User: The target is Formylmethanofuran dehydrogenase subunit E domain-containing protein, from Armatimonadota.

Target sequence: MEEKALDWESIRGFHGHLGPWLVIGMKIGWAALEELKARPHFGIEVTAWCPDAPPPSCMVDGLQWSTGATYGKRNIVLKPSDAFRVQVRNKDTGETIVATLHPQTPANVKQWFDTLGDEASSQKVWNTPNDELFTLAPSVP

Starting minibinder: MSEEDLEDLEEYFERAFKSFRRQLRRAIKRIKDPEEIRKLYRSMFESFQEFILQELLERLERQ

Co-folded model of the target and the binder:
């Protein structure tokens, strides 16, 4: 699974614009797949806890893009919450990973969007190391 | 919570702390400014402790 050389135009075509929350979801999804050594598209189940409205809910589109879990395949779900947490389960092994955003990440993302606009803030999130945005941990059953 | 449930939880917590330690090690190797390390550590630990708390609470609700 490779995060380099993003096809920003295809991503924009999928989502309708670029946005930093979209990129948060993409980074979480790829990090989770790598940690779980999971098959994309069919070998995972994704649960996202986040506010049930854009901009933050755009994280779900990012998760779909990176993991291949989709609404139509019924292997991704959004659960409305004030928290920012993503759970990914490897269906082949039963192993589960949880990404938890740092408390300041939503505010940082908003500041980047407000000062840089949608494309540059997306690039900023993409170039920010994961450990500055969220923590990953294996989950209990 | 049964003794078996506690043992399972403790095993997963040890794996979670190992994962946190790996993530912290990578960050410390990258960042040289003590103020940036302090800020990042606080952020990482806060999100991690929220994860641990939620895992514990979910376990308790299954009783």
């Amino acid at each position: 699974m490779e995060e380099k050389a993003l096809d920003w135009e295809s991503i924009r075509g999928f989502h309708g614009h670029l946005g930093p929350w979209l990129v948060i979801g993409m980074k979480i999804g790829w990090a989770a797949l790598e940690e779980l050594k999971a098959r994309p598209h069919f070998g995972i189940e994704v649960t996202a806890w986040c506010p049930d409205a854009p901009p933050p809910s755009c994280m779900v589109d990012g998760l779909q893009w990176s993991t291949g879990a989709t609404y139509g395949k019924r292997n991704i779900v959004l659960k409305p919450s004030d928290a920012f947490r993503v759970q990914v389960r490897n269906k082949d092994t039963g192993e589960t990973i949880v990404a938890t955003l740092h408390p300041q990440t939503p505010a940082n993302v908003k500041q980047w969007f407000d000062t840089l606009g949608d494309e540059a803030s997306s690039q900023k999130v993409w170039n920010t190391p994961n450990d500055e945005l969220f923590t990953l941990a294996p989950s209990v059953p | 919570m049964s003794e078996e449930d506690l043992e399972d939880l403790e095993e997963y917590f040890e794996r979670a702390f190992k994962s946190f330690r790996r993530q912290l090690r990578r960050a410390i190797k990258r960042i040289k400014d003590p103020e940036e390390i302090r800020k990042l550590y606080r952020s990482m630990f806060e999100s991690f402790q929220e994860f641990i708390l939620q895992e514990l609470l979910e376990r308790l609700e299954r009783q």

Reply: Every structure and binding outcome discussed here is a computational prediction, not a measurement.

User: What does M44F+F51H do to the binder?

Reply: It is predicted to be deleterious. Both positions lie in the binder's second helix. Phe44 keeps Met44's packing against target His102 and Asp131 but loses a backbone hydrogen bond to Thr135. His51 still touches target Val98 and Ala137, while trading Phe51's contact with Ser139 for a hydrogen bond to the Pro138 backbone. Binder Ser47 also loses its hydrogen bond to target Thr135. A polar ring may suit the nonpolar patch less well, but either mutation could be responsible. The starting design remains the template for the next mutant.

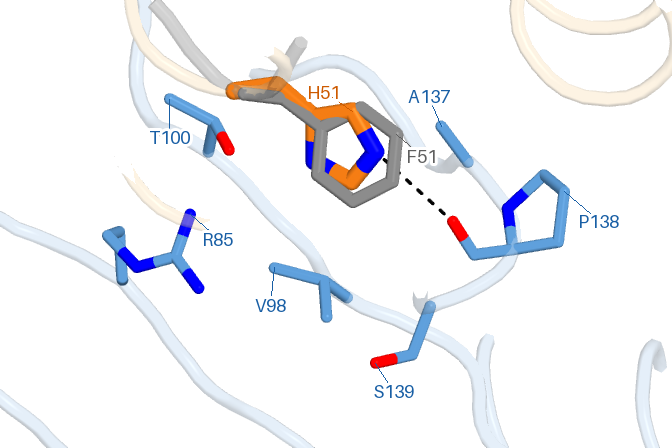
F51H near target Val98, Ala137, Pro138 and Ser139, with the old side chain gray, the new one orange and target residues blue. In every panel, a dashed line is a polar contact in that particular model; the description keeps to bonds found in a majority of the models.

User: What about S43A?

Reply: It is predicted to be neutral, so the template stays. Removing this second-helix hydroxyl removes a hydrogen bond to target Gln104, but Ala43 retains both the packing and the backbone hydrogen bond with target His102. The Gln104 bond appears dispensable.

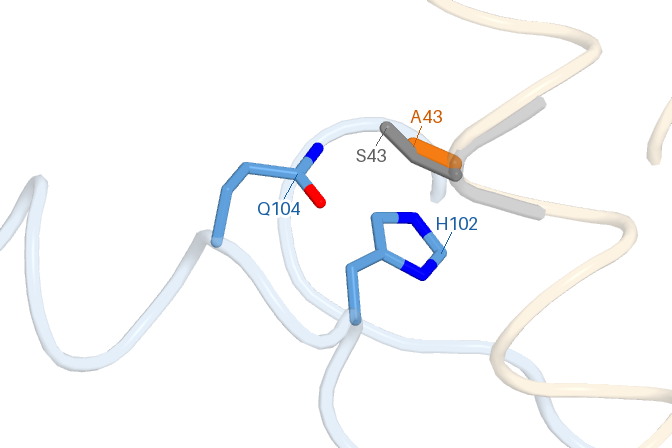
S43A beside target His102 and Gln104.

User: How does Q23F+F48Y fare?

Reply: Predicted affinity decreases sharply, and the mutant is dropped. In the template, Gln23 in the first helix rests on target Leu136 and hydrogen bonds to its backbone, while Phe48 in the second lies against target Thr135. Phenylalanine cannot make that side-chain bond, and tyrosine adds a hydroxyl that needs room. Either could matter, but the mutant has no reliably modelled placement to inspect.

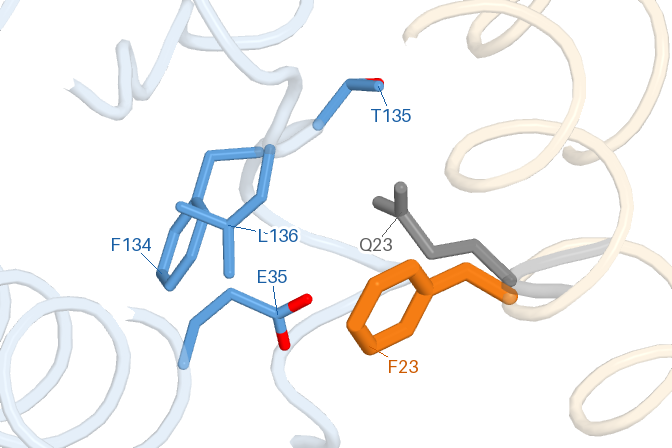
Q23F laid onto the template's pose, near target Phe134, Thr135 and Leu136.

User: And D8R?

Reply: Predicted affinity increases, and this mutant becomes the template. Asp8, early in the first helix, has no consistent target contact, whereas Arg8 just reaches Pro141, the last residue of the target chain. Binder Phe20, Glu50 and Arg59 gain contacts with target Thr135, Thr100 and Val140, respectively, although hydrogen bonds from binder Ser19 and Met44 disappear. A positive charge may suit the chain's terminal carboxylate, but so light a contact leaves that uncertain.

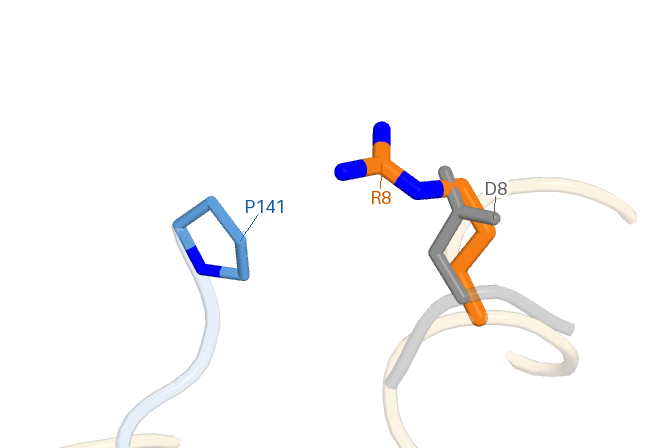
D8R near target Pro141.

User: What happens with Q23Y+R30K?

Reply: The pair is predicted to be strongly deleterious and is not kept. No dependable bound structure emerges. Tyr23 replaces the glutamine that bonds to the target's Leu136 backbone. Further along the first helix, Arg30 lies against target Pro129 and forms salt bridges with Asp131 and Glu132; lysine keeps the charge but may span those acids less well. Both mutants with a ring at 23 fare badly, yet each carries a second mutation, so the cause is unresolved.

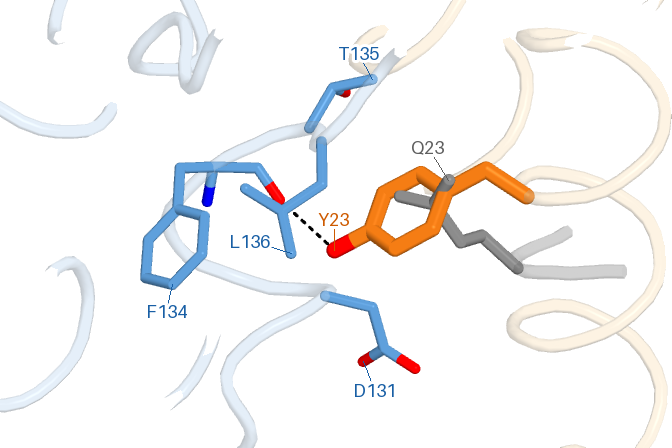
Q23Y near target Asp131, Phe134, Thr135 and Leu136.

User: What is the effect of Y12T?

Reply: It is predicted to be beneficial and joins D8R in the template. The first-helix Tyr12 lies across target Ser139, Val140 and Pro141, whereas the smaller Thr12 hydrogen bonds to the Val140 backbone. Binder Arg8 now bonds to the Pro141 backbone, and binder Glu11 and Arg15 close against Val140. Removing the ring seems to let the target's tail settle along the helix, outweighing packing lost at binder Ala16, Phe20 and Met44.

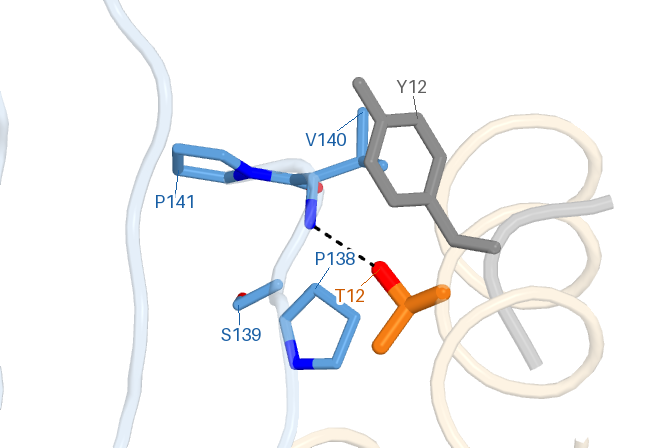
Y12T beside target Pro138, Ser139, Val140 and Pro141.

User: Does A27V change anything?

Reply: Predicted affinity is essentially unchanged, and Ala27 stays. This first-helix alanine only grazes target Asp131, and valine makes fuller contact. However, binder Leu40 loses its contact with that aspartate, and binder Gln23 no longer rests on target Leu136. The gain and losses may cancel.

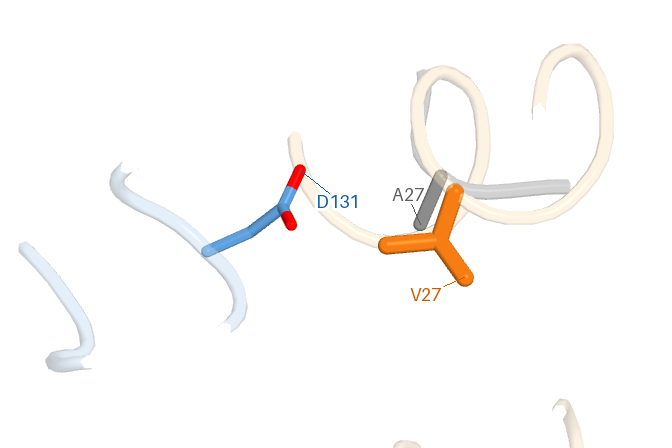
A27V next to target Asp131.

User: How about E50Q+Q54A?

Reply: Together they are predicted to be beneficial, and both enter the template. In the second helix, Glu50 sits against target Thr100, while Gln50 only brushes Thr100, Leu101 and Pro103. Position 54 skims target Arg85 both before and after, and binder Glu58 loses its salt bridge to that arginine. These contacts do not explain the gain. Removing a negative charge or adding helix-favoring alanine might help, but neither mutation is tested alone.

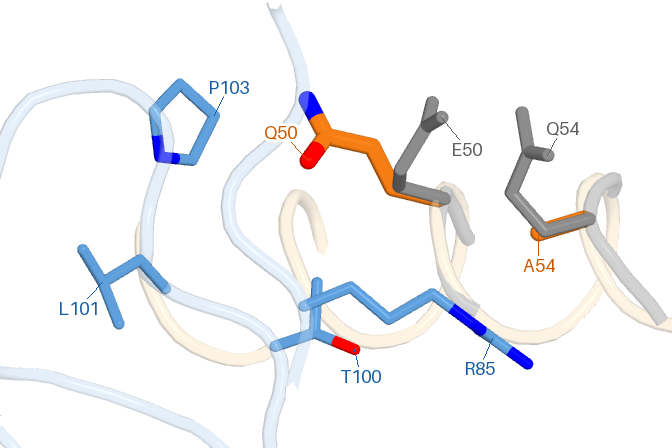
E50Q+Q54A with target Arg85, Thr100, Leu101 and Pro103.

User: What does M44P do?

Reply: It causes a large decrease in predicted affinity, so Met44 stays. Methionine packs against target His102, whereas proline hardly reaches His102 or Thr135. Binder Arg30 also loses target Pro129 and its salt bridge to Glu132, and binder Leu40 loses Glu132. Proline lacks the amide hydrogen needed within a helix, so it probably distorts the second helix and loosens this end of the interface.

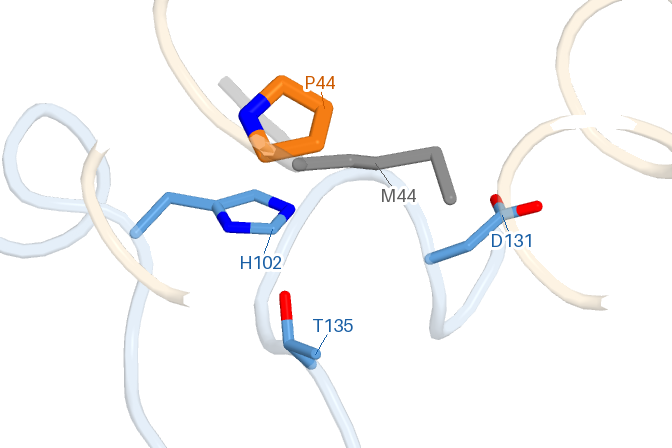
M44P near target His102, Asp131 and Thr135.

User: What does S43A do on the current template?

Reply: It is again predicted to be neutral and is not adopted. Ala43 gives up the hydrogen bond to target Gln104 and preserves both interactions with target His102, just as it does in the starting design.

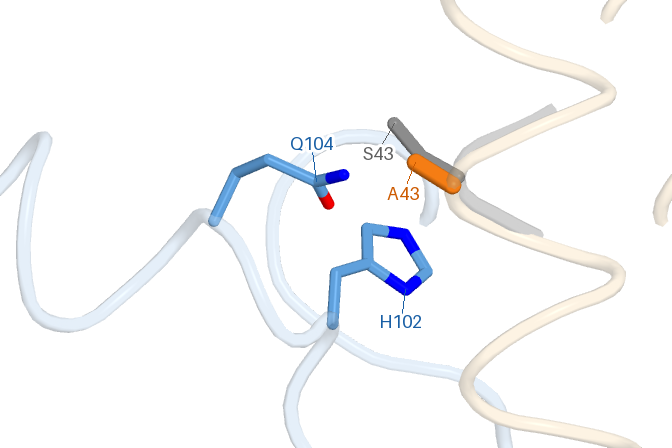
S43A with target His102 and Gln104.

User: And F51R?

Reply: This mutation is predicted to be severely deleterious, leaving the template as it is. Phe51 covers target Val98, Ala137 and Ser139, a largely nonpolar surface. Arginine would put a charge there in place of a flat hydrophobic ring, which is the likely problem, although the prediction cannot place this mutant with confidence.

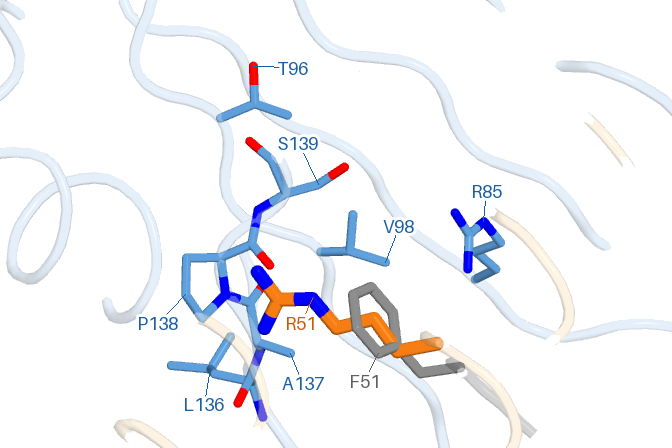
F51R laid onto the template's pose, near target Arg85, Val98, Ala137 and Ser139.

User: How does S43L compare?

Reply: Predicted affinity holds about level, and Ser43 is retained. Leucine keeps the interactions with target His102 and lies against Gln104 instead of hydrogen bonding to it. Binder Met44 swaps its His102 packing for a backbone bond to target Thr135, while binder Ser19 and Gln23 each lose an interaction with target Leu136. Position 43 appears to accept extra bulk without profiting from it.

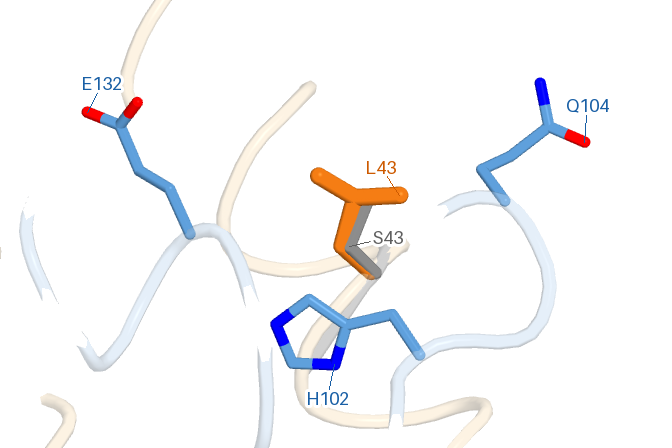
S43L near target His102, Gln104 and Glu132.

User: What about S43A+Q49M?

Reply: The combination is predicted to be neutral, and neither mutation is carried forward. Ala43 still touches target His102, though here it loses the hydrogen bonds to both His102 and Gln104. Position 49, also in the second helix, has no lasting target contact as glutamine or methionine. Since S43A alone makes little difference, Q49M seems to add little either.

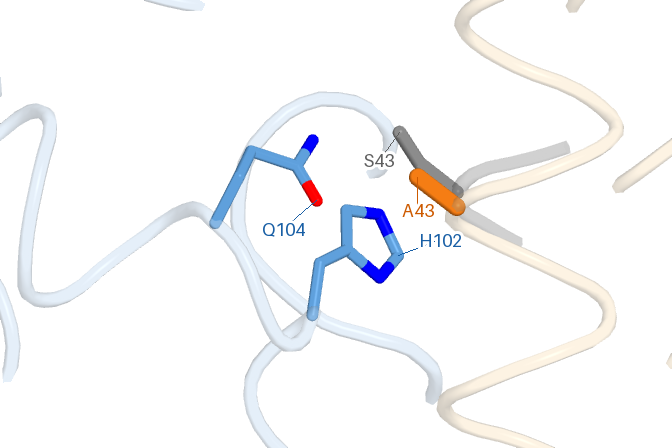
S43A from the double mutant, beside target His102 and Gln104.

User: What is the outcome for F51I?

Reply: Predicted affinity decreases greatly, so Phe51 stays. Isoleucine keeps target Val98 and Ala137 and adds Thr100, but no longer reaches Ser139. Along the target's tail, binder Arg8 loses Val140 and its hydrogen bond to Pro141, and binder Glu11 loses Val140 too, despite a new contact there from binder Thr12. Hydrophobicity alone seems insufficient: the phenyl ring's shape and reach may help position the tail.

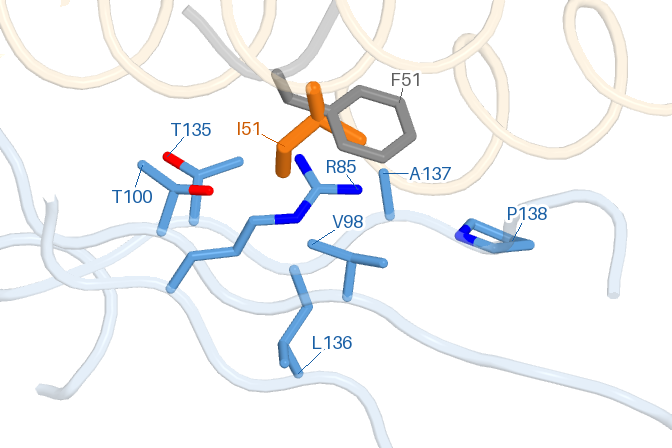
F51I among target Val98, Thr100, Ala137 and Pro138.

User: And R15E?

Reply: The charge reversal is predicted to be neutral, and the template keeps Arg15. This first-helix arginine forms a salt bridge with target Glu95 and rests on Pro138 and Val140. Glutamate retains only the Pro138 contact. The bridge apparently contributes little, perhaps because water competes for it.

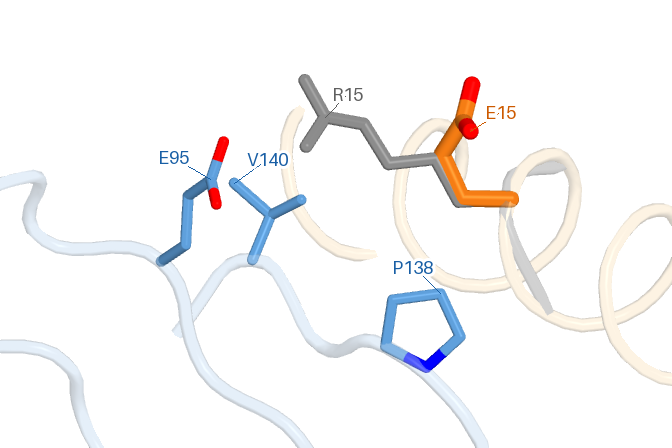
R15E near target Glu95, Pro138 and Val140.

User: What happens with A16L?

Reply: It is predicted to be highly deleterious and is discarded. Ala16, in the first helix, lightly touches target Ala137 and Pro138. The leucine mutant yields no trustworthy docked structure, so the reason must be inferred: the larger side chain probably does not fit between the helix and this stretch of the target.

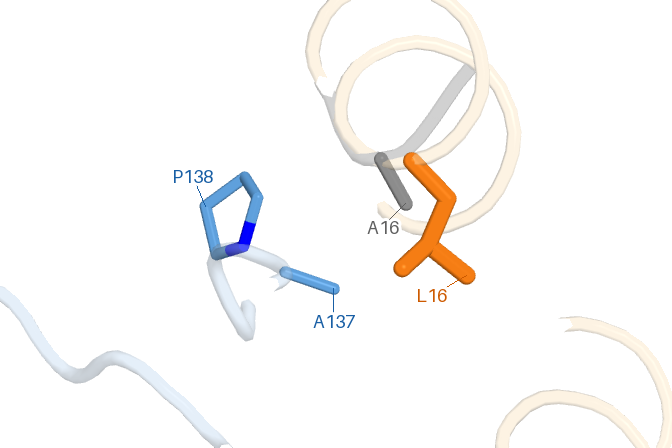
A16L beside target Ala137 and Pro138.

User: How does S43A+Q63E fare?

Reply: There is no appreciable change in predicted affinity, and the template stands. Ala43 loses the bond to target Gln104 while keeping its interactions with His102. Residue 63, at the binder's C-terminus, makes no regular target contact in either form, which fits its new charge having little effect.

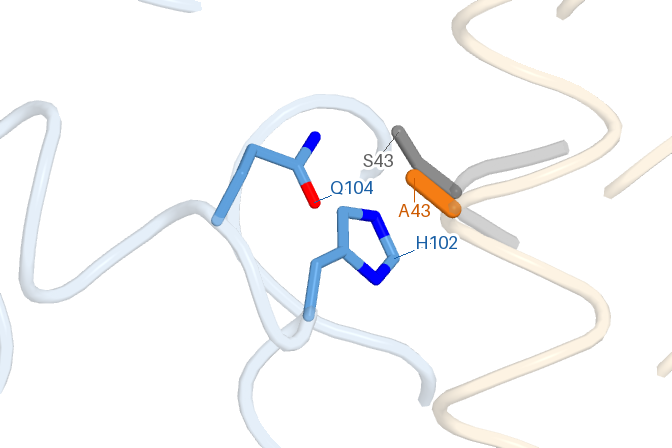
S43A from this pair, next to target His102 and Gln104.

User: What does R8E do?

Reply: Predicted affinity decreases, so Arg8 is kept. Glutamate still lies against target Val140 but cannot donate arginine's hydrogen bond to the Pro141 backbone. Both acids tried here, aspartate and glutamate, rank below arginine, suggesting that the target's chain end prefers a positive hydrogen-bond donor.

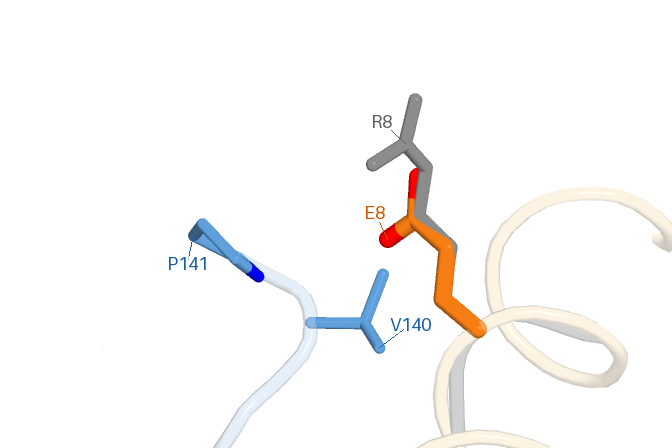
R8E near target Val140 and Pro141.

User: Which design is best overall?

Reply: It is the template carrying D8R+Y12T+E50Q+Q54A. Its predicted affinity is far higher than the starting design's, and its interface is modelled with confidence.

Final sequence: MSEEDLERLEETFERAFKSFRRQLRRAIKRIKDPEEIRKLYRSMFESFQQFILAELLERLERQ

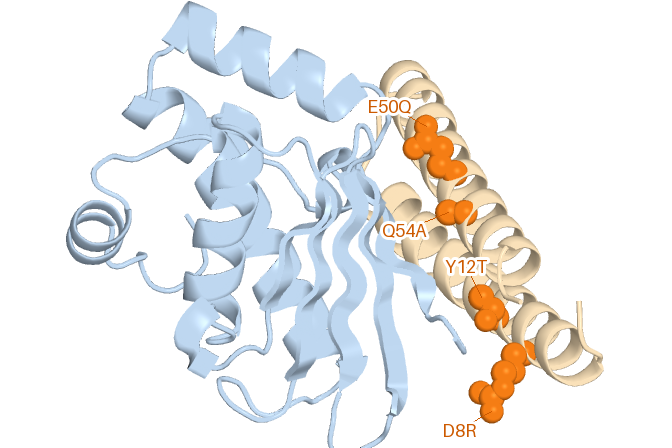
The final complex, with the target pale blue, the binder pale orange and side chains that differ from the start as orange spheres.

User: What does this target want from a binder?

Reply: The predictions favor two intact helices holding the target's C-terminal stretch, from Asp131 to Pro141. At the tip, they favor a long positive donor at binder position 8 and a small hydrogen-bonding residue at 12, both engaging the target backbone. The preference at 8 may depend on the target chain really ending at Pro141. In the middle, they favor phenylalanine at binder position 51, over target Val98, Ala137 and Ser139, and a small side chain at 16.

Binder Ser19 and Gln23 bond to the target's Leu136 backbone, Arg30 pairs with target Asp131 and Glu132, and Ser47 bonds to target His102 and Thr135. These are sensible to preserve, though none is tested alone. Binder Gln50 and Ala54 are favored as a pair, while the substitutions tried at 15, 27, 43, 49 and 63 matter little.

The predictions argue against acids at binder position 8, bulk at 16, proline at 44, and arginine or isoleucine at 51. With less certainty, they also disfavor aromatic rings at 23.